# Replacements in a nanobody against Pantoea DNA polymerase V

An arginine on one strand of the target sits at the heart of this site, its long, positively charged side chain surrounded by nanobody residues. The target is DNA polymerase V from Pantoea, possibly a single domain of it. Every structure and outcome here is a computed prediction, and nothing has been measured.

Target sequence: MLRECEKEVAFRNAIRRDAKGRCTVMTVDFVQELAKLNWHFTLKEANRWVEIYICTFRDVSTKEGEERTFQVFSPSGSV

Starting nanobody (VHH): QVQLQESGGGLVQAGGSLRLSCAGSGRTSSIFFVAWFRQAPGKEREFVSSIDWRRNEIVYRDSVKGRFTIARDNAANAVYLQMNSLKPEDTAVYYCAALDLRFLREYWGQGTQVTVSS

Folding the sequences together gives this model.
């Protein structure tokens, strides 16, 4: 697997569905998934990766700080 | 590539039960993440429940907790929604949706009508 594909895999493995039915990624979970693939990101680095590489997202965090929650959208824009 | 078929809907009196089934066909080997949604006439579609069987995580909307149970039957390649203590406000078309995490693509069934009479 290409190294950049590993980071995308980690991101997708961190996707959860919240009680409102939104597909979300918590930065804390993303960092943990990255670590499983031997990528050791800080929260800041993980947040920056999402901002650079994820085309469609929305920050839906309820708290301040580096522990973010991002709503993600499929390429077709469904849900 | 993936087709979903809901079944088990119908007319039931308040307090009754129904069991919905979401059967999948096609290339389902990468599907680990299935959810139920519902939509009443004139209202927005709303989340009901989801199951992620890779991490054994189940989520319910608050209004159905304790009344609805989502479960997977891998042998039948199906996800079920057991709906107990049904109320008129549960009346809706129920849809299942499967998320293919490899492609971040969502597949939807055509829906099954649930009608709860008072």
């Amino acid at each position: 697997m290409l190294r950049e594909c590993e980071k995308e895999v980690a991101f997708r493995n961190a996707i959860r569905r919240d009680a409102k039915g939104r597909c979300t990624v918590m930065t804390v979970d993303f960092v943990q998934e990255l670590a499983k693939l031997n990528w050791h990101f800080t929260l800041k680095e993980a947040n920056r990766w999402v901002e650079i590489y994820i085309c469609t997202f929305r920050d839906v965090s309820t708290k301040e700080g580096e522990e973010r929650t991002f709503q993600v959208f499929s390429p077709s824009g469904s849900v | 590539q993936v087709q979903l078929q809901e079944s088990g809907g119908g007319l039931v009196q308040a307090g009754g039960s129904l069991r919905l089934s979401c059967a999948g066909s096609g290339r389902t080997s990468s599907i680990f993440f299935v959810a139920w949604f519902r939509q009443a006439p004139g209202k927005e579609r709303e989340f009901v429940s989801s199951i992620d069987w890779r991490r054994n995580e189940i989520v319910y909307r608050d209004s159905v907790k304790g009344r609805f149970t989502i479960a997977r039957d891998n042998a039948a390649n199906a996800v079920y929604l057991q709906m107990n203590s049904l109320k008129p406000e549960d009346t809706a078309v129920y849809y299942c949706a499967a998320l293919d995490l490899r492609f971040l693509r969502e597949y939807w069934g055509q829906g099954t009508q649930v009608t709860v009479s008072s």

Numbering runs sequentially along each chain, with no antibody scheme, and all replacements are in the nanobody. Each mutant is built from the best design so far and compared with it.

At the start, the arginine, target Arg17, lies against nanobody Phe33, Ala35, Phe37 and Phe47 and forms a salt bridge with Glu106 of CDR3. Beside it, target Arg16 pairs with Glu57 of CDR2, and target Ile15 meets nanobody Phe33 and Leu101.

## p.Glu57Leu

The p.Glu57Leu mutant ranks far lower, and the starting design stays. Leucine cannot reproduce the salt bridge from CDR2 to target Arg16, and the complex can no longer be placed reliably. That charge pair probably helps anchor the starting pose.

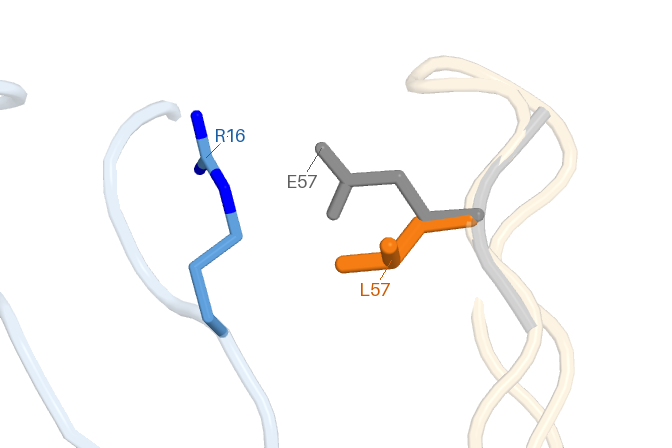
p.Glu57Leu laid onto the earlier pose near target Arg16, with the old side chain gray, the new one orange and target residues blue. Throughout, dashed lines are the polar contacts of just the one model drawn; the discussion ignores those that don't recur across predictions.

## p.Phe33Asp and p.Ala35Ser

With p.Phe33Asp and p.Ala35Ser in CDR1, the nanobody is predicted to bind more tightly, and both are carried forward. Phe33 lies across target Ile15, Arg16 and Arg17, whereas Asp33 forms a salt bridge with Arg17. Ser35 turns alanine's nonpolar contact with that arginine into a hydrogen bond.

The pose also shifts, bringing nanobody Leu99 onto target Ile15, Leu104 onto target Phe11, and Phe37 from target Arg17 to Gly21. Charge pairing and new packing may both contribute, and neither replacement can take sole credit.

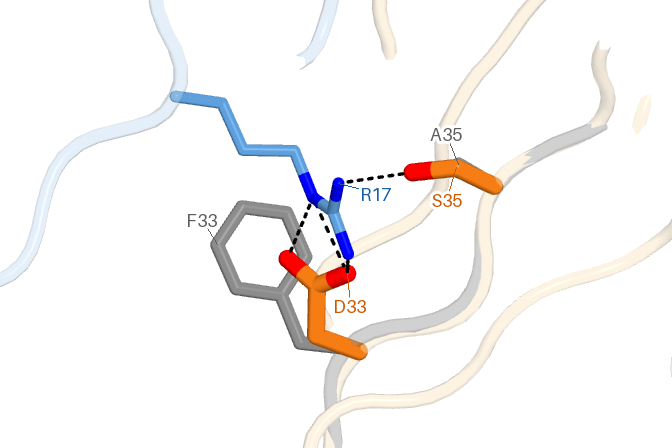
p.Phe33Asp and p.Ala35Ser near target Arg17, with the old nanobody laid onto the new pose.

## p.Asp52Glu and p.Phe103Tyr

Adding p.Asp52Glu and p.Phe103Tyr gives a mutant that ranks higher and becomes the best design so far. Position 52 in CDR2 makes no lasting target contact with either acid, and position 103 in CDR3 only grazes target Thr56 with either ring, so their own contacts do not explain the gain. The effect may be indirect: nanobody Phe32 now meets target Ile15, and Phe47 and Val59 reach target Ala19.

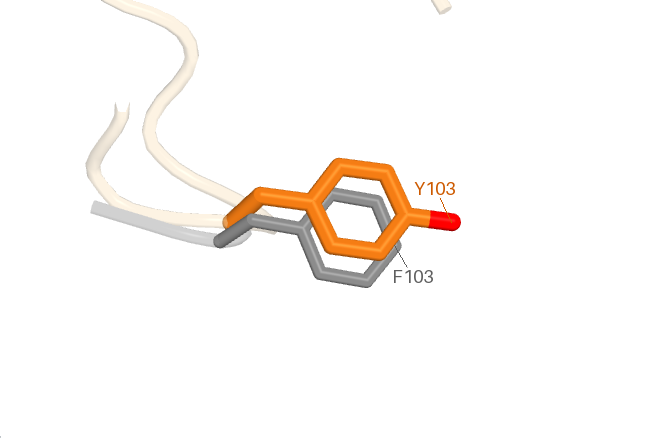
p.Phe103Tyr, with no target residue close enough to be drawn.

## p.Asp33Thr and p.Leu101Asp

Combining p.Asp33Thr with p.Leu101Asp is expected to make a much weaker binder, and neither is kept. Neutral Thr33 gives up the salt bridge and only brushes target Arg17. In CDR3, Asp101 rests against target Arg12 as leucine does and adds a backbone hydrogen bond, but no salt bridge. Nanobody Phe32 also leaves target Ile15. The lost charge pair is a plausible cause, though either replacement could contribute.

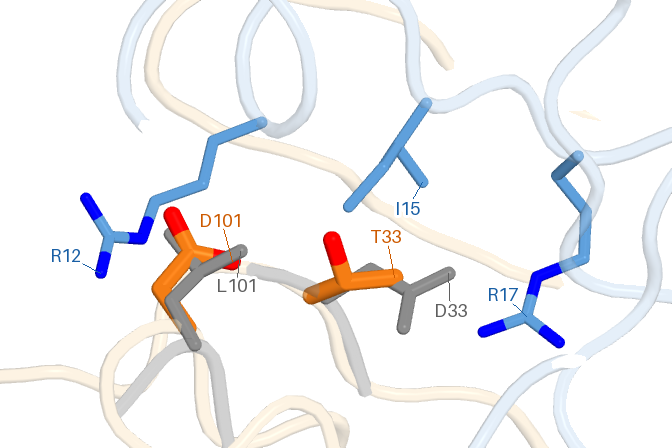
p.Leu101Asp and p.Asp33Thr with target Arg12, Ile15 and Arg17.

## p.Asp33Tyr and p.Ser50Trp

The pair p.Asp33Tyr and p.Ser50Trp ranks far lower and is dropped. Tyr33 loses the salt bridge and finds no stable partner. In CDR2, Trp50 presses against target Arg17, which serine only skims, while contacts with target Ile15 and Ala19 are lost elsewhere. Aromatic bulk around the arginine seems a poor exchange for a negative charge.

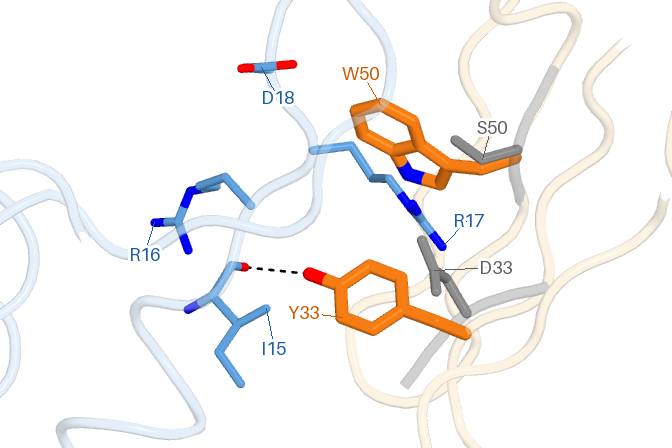
p.Asp33Tyr and p.Ser50Trp with target Ile15, Arg16, Arg17 and Asp18.

## p.Ser50Arg and p.Leu99Glu

The mutant carrying p.Ser50Arg and p.Leu99Glu is predicted to bind far more weakly and is discarded. It has no dependable pose, so any explanation rests on the old contacts. Arg50 would bring a positive charge toward target Arg17, while Glu99 would put an acid where CDR3 covers the nonpolar target residues Ile15 and Cys23.

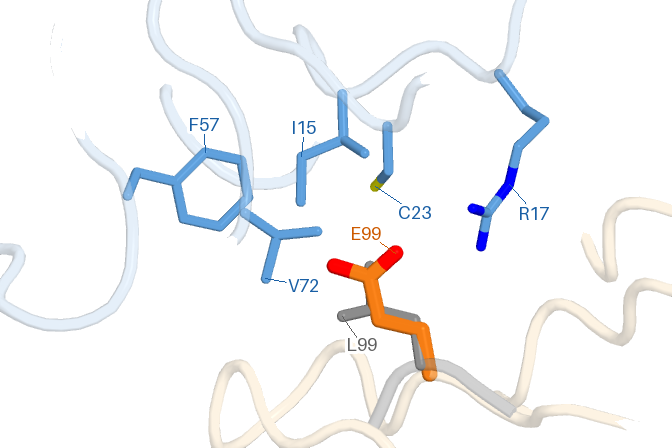
p.Leu99Glu laid onto the earlier pose, with target Ile15, Arg17, Cys23, Phe57 and Val72.

## p.Phe32Tyr and p.Leu101Ala

Together, p.Phe32Tyr and p.Leu101Ala rank far lower, leaving the best design so far unchanged. Tyr32 in CDR1 keeps phenylalanine's contact with target Ile15 and adds a hydrogen bond to its backbone. The short Ala101 hardly reaches target Arg12. Lost packing or the cost of burying a hydroxyl may outweigh the new bond.

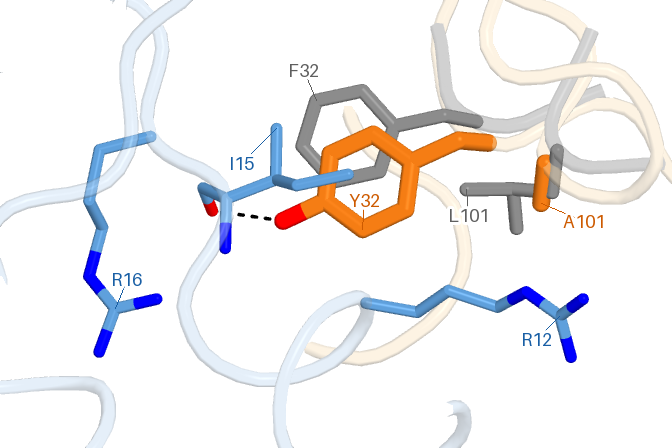
p.Phe32Tyr and p.Leu101Ala with target Arg12, Ile15 and Arg16.

## p.Ser35Glu and p.Glu106Tyr

A much weaker binder is expected from p.Ser35Glu with p.Glu106Tyr, and the pair is set aside. Before the change, Ser35 hydrogen-bonds to target Arg17, and Glu106 forms a salt bridge with it while touching target Val72. Afterwards, the binding arrangement is uncertain. Moving the acid evidently does not preserve the interface, perhaps because glutamate is too long for position 35 or tyrosine too bulky for 106.

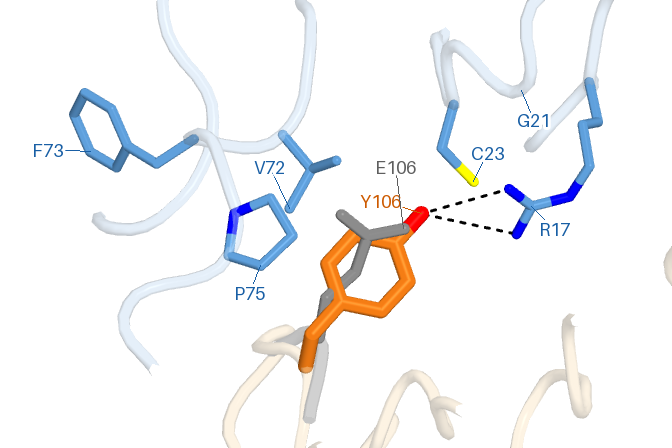
p.Glu106Tyr with target Arg17, Gly21, Cys23, Val72, Phe73 and Pro75.

## p.Phe32Thr

On its own, p.Phe32Thr ranks far lower and is not retained. Threonine loses the ring's contact with target Ile15. Nanobody Ser35 also loses its hydrogen bond to target Arg17, and Phe47 and Val59 leave target Ala19. The phenyl ring therefore seems to help seat the wider interface.

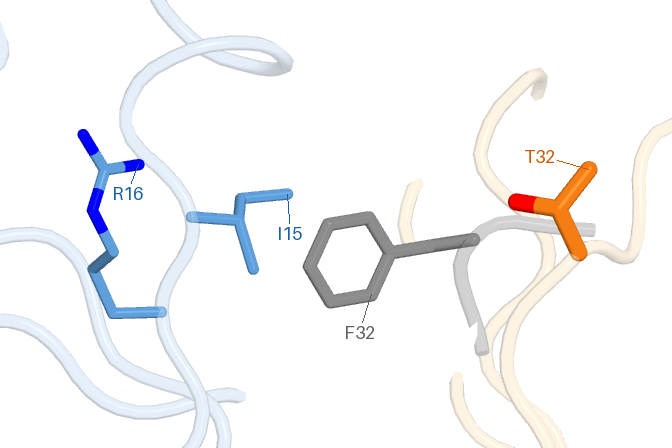
p.Phe32Thr with target Ile15 and Arg16.

## p.Ser35Ala and p.Arg54Ile

With p.Ser35Ala and p.Arg54Ile, the mutant ranks about the same, so the best design so far stands. Ala35 trades the hydrogen bond to target Arg17 for nonpolar contact. Position 54 in CDR2 moves from a glancing contact with target Asn13 to one with Arg12, and neighbouring Arg55 gains a hydrogen bond to the backbone of target Ile15. The replacements could each be neutral, or they could cancel.

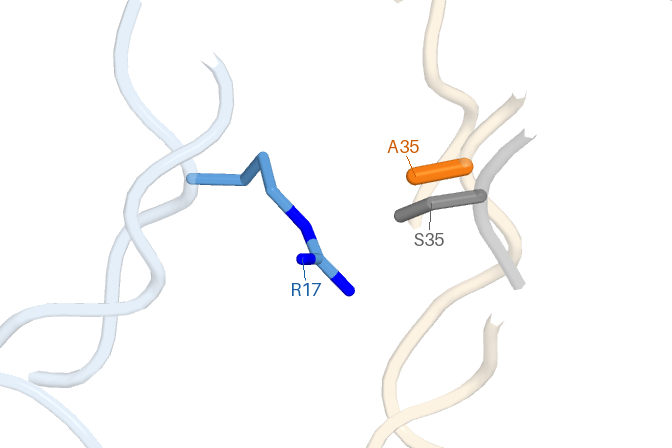
p.Ser35Ala beside target Arg17.

## p.Ser50Asn and p.Leu101Gly

Introducing p.Ser50Asn and p.Leu101Gly yields a nanobody predicted to bind more weakly, and neither is adopted. Asn50 stays at the fringe of target Arg17, like serine, while Gly101 gives up most of the contact with target Arg12. The hydrogen bond from nanobody Ser35 and the contacts with target Ala19 also disappear. Glycine may both remove packing and loosen CDR3.

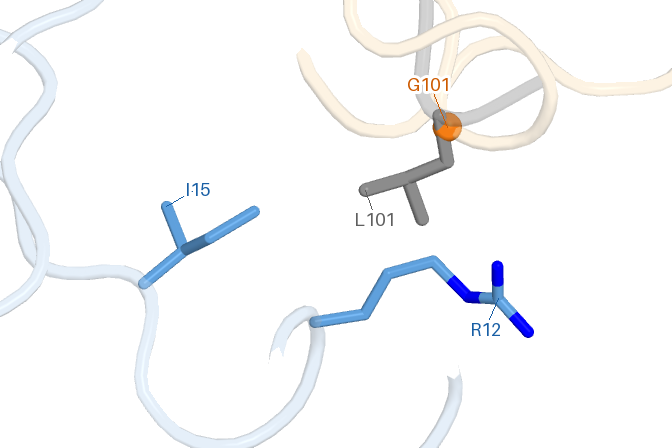
p.Leu101Gly with target Arg12 and Ile15.

## p.Phe32Leu and p.Arg54Asn

The p.Phe32Leu and p.Arg54Asn mutant ranks far lower and goes no further. Leu32 still touches target Ile15, Asn54 loses a faint contact with target Asn13, and nanobody Leu104 leaves target Phe57. These modest changes explain the large drop poorly, though leucine may lack the shape that a flat ring provides.

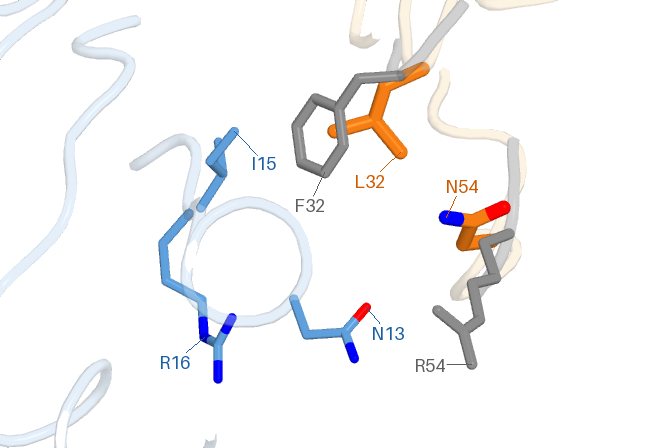
p.Phe32Leu and p.Arg54Asn with target Asn13, Ile15 and Arg16.

## p.Ser50Val

The single replacement p.Ser50Val is expected to give a much weaker binder, so serine stays. Valine loses serine's light touch on target Arg17. Nanobody Phe47 leaves target Ala19, and Arg55 loses its hydrogen bond to the backbone of target Asn13. A branched, nonpolar side chain may disturb how CDR2 sits, which would make position 50 matter more than its own contact suggests.

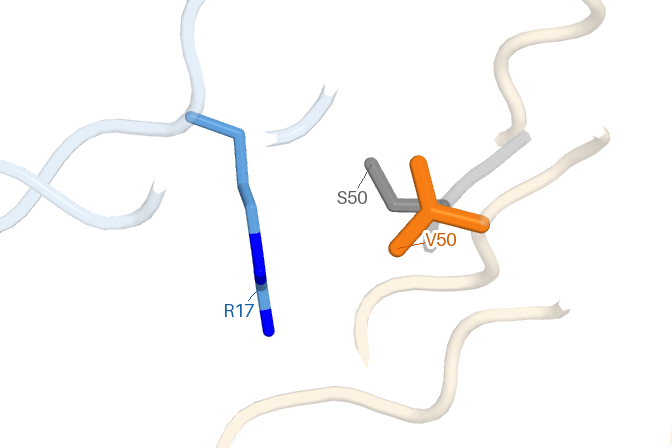
p.Ser50Val near target Arg17.

## p.Ser50Asn and p.Leu101Pro

Pairing p.Ser50Asn with p.Leu101Pro ranks far lower, and the mutant is dropped. Asn50 now lies more fully against target Arg17 and Pro101 keeps contact with target Arg12, although nanobody Val59 leaves target Ala19. The contacts do little to explain the result. Since Asn50 with Gly101 falls less far, proline's rigid backbone may suit CDR3 particularly badly.

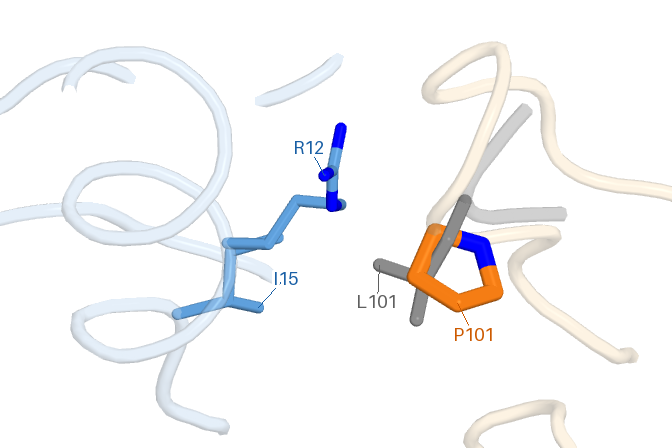
p.Leu101Pro with target Arg12 and Ile15.

## p.Leu101Thr

Weaker binding is predicted for p.Leu101Thr, and leucine is retained. Threonine still meets target Arg12, and nanobody Arg55 gains a hydrogen bond to the backbone of target Ile15. Within CDR3, however, Leu99 loses target Cys23 and Arg105 loses target Thr56. Leucine probably helps position the rest of its loop.

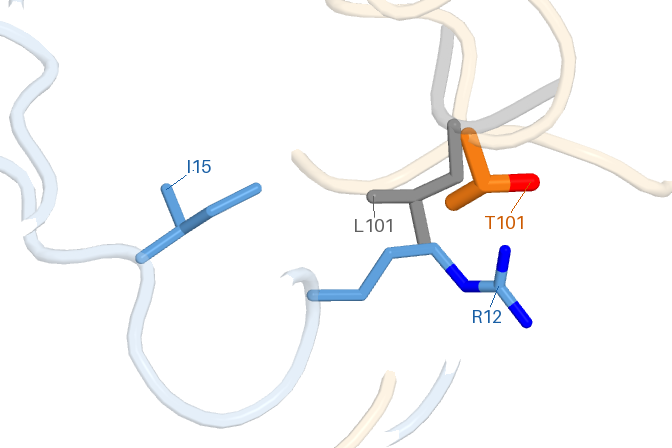
p.Leu101Thr with target Arg12 and Ile15.

## p.Ser35Ala

Made alone, p.Ser35Ala ranks higher and becomes the best design so far. The restored alanine sits against target Arg17 in place of serine's hydrogen bond. Nanobody Leu99 extends its contacts to target Val72, while Val59 leaves target Ala19.

With nanobody Asp33 and Glu106 already pairing with the arginine, a methyl group may serve better here than a hydroxyl. The result also suggests that p.Arg54Ile offsets this benefit when the two are combined, and that Asp33 drives the earlier gain in CDR1.

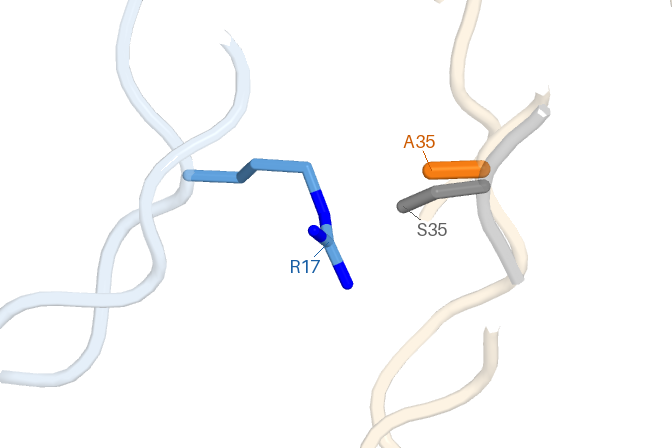
p.Ser35Ala against target Arg17.

## p.Leu101Tyr and p.Glu106Met

With p.Leu101Tyr and p.Glu106Met, the nanobody is predicted to bind far more weakly, and both are rejected. Tyr101 stays against target Arg12 but loses the backbone hydrogen bond seen with leucine in the best design so far. Met106 forfeits the salt bridge to target Arg17 and the contact with target Val72. Other contacts with target Gly21, Thr56 and Val72 also go. Methionine has roughly glutamate's reach, so the missing charge is a likely contributor.

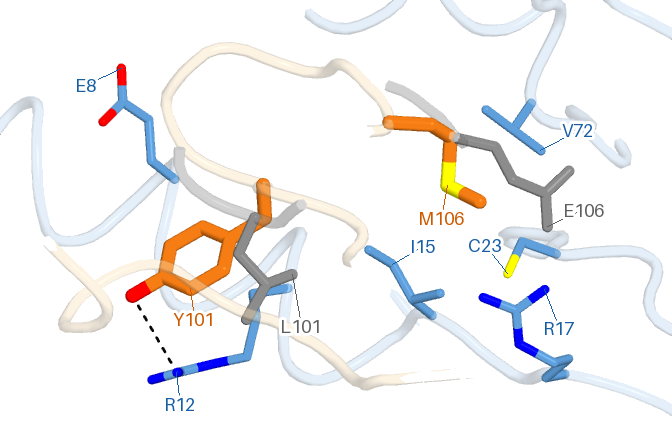
p.Glu106Met and p.Leu101Tyr with target Glu8, Arg12, Ile15, Arg17, Cys23 and Val72.

## p.Leu99Trp and p.Leu101Glu

The combination of p.Leu99Trp and p.Leu101Glu ranks far lower and is not carried forward. Trp99 covers the same target residues as leucine: Ile15, Cys23 and Val72. Glu101 loses the backbone hydrogen bond and only grazes target Arg12, despite their opposite charges. Nanobody Phe32, Arg105 and Glu106 each lose packing, which may mean that the large indole crowds its neighbours away.

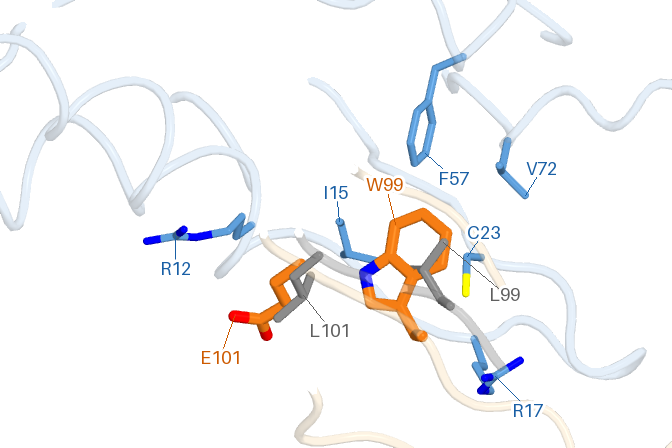
p.Leu99Trp and p.Leu101Glu with target Arg12, Ile15, Arg17, Cys23, Phe57 and Val72.

## p.Leu99Asn and p.Leu104Met

A far weaker binder is expected from p.Leu99Asn with p.Leu104Met, so both leucines stay. Polar Asn99 abandons target Ile15, Cys23 and Val72. Met104 loses leucine's contacts with target Phe11, Ile54 and Phe57, along with a backbone hydrogen bond to target Thr56. The pose shifts, and both new residues end up against target Phe73. The leucines appear to hold CDR3 on this nonpolar surface, though their separate shares are unknown.

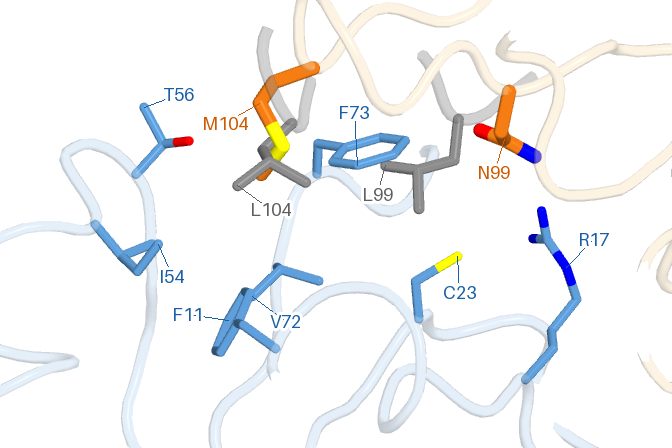
p.Leu104Met and p.Leu99Asn with target Phe11, Arg17, Cys23, Ile54, Thr56, Val72 and Phe73.

## The best design and what the target wants

The best design overall carries p.Phe33Asp, p.Asp52Glu and p.Phe103Tyr, with position 35 back at alanine. It ranks far higher than the start, and its interface is predicted with confidence.

Final nanobody: QVQLQESGGGLVQAGGSLRLSCAGSGRTSSIFDVAWFRQAPGKEREFVSSIEWRRNEIVYRDSVKGRFTIARDNAANAVYLQMNSLKPEDTAVYYCAALDLRYLREYWGQGTQVTVSS

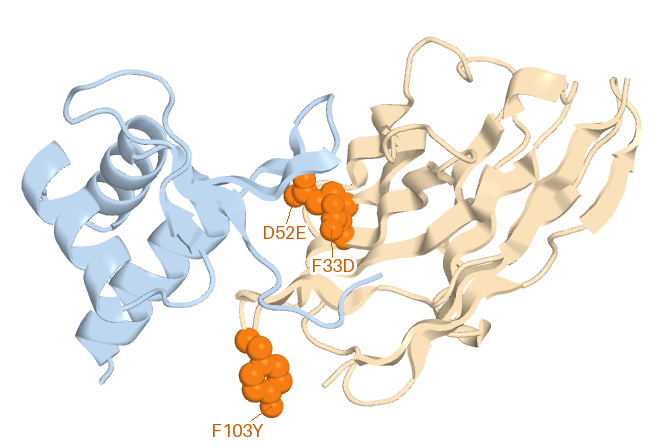
The whole final complex, with the target pale blue, the nanobody pale orange and side chains that differ from the start as orange spheres.

The predictions favor acids at nanobody positions 33 and 106 to pair with target Arg17, with a small alanine at 35 and serine at 50 beside them. Glu57 seems to matter in the starting pose, although it has no steady target contact in the final one.

Around this charged centre, they favor well-fitted nonpolar side chains. Nanobody Phe32 covers target Ile15, Leu99 spans target Ile15, Cys23 and Val72, Leu101 lies along target Arg12, and Leu104 meets target Phe11, Ile54 and Phe57. From the framework, Phe37 and Phe47 rest on target Gly21, and Trp108 on target Val79.

The changes to avoid, on these predictions, are removing the acids around target Arg17, enlarging position 50, and replacing Phe32 or the CDR3 leucines, although much of that evidence comes from paired replacements. An extra hydrogen bond, or an acid placed near target Arg12, is no assurance of a higher rank when the surrounding packing suffers.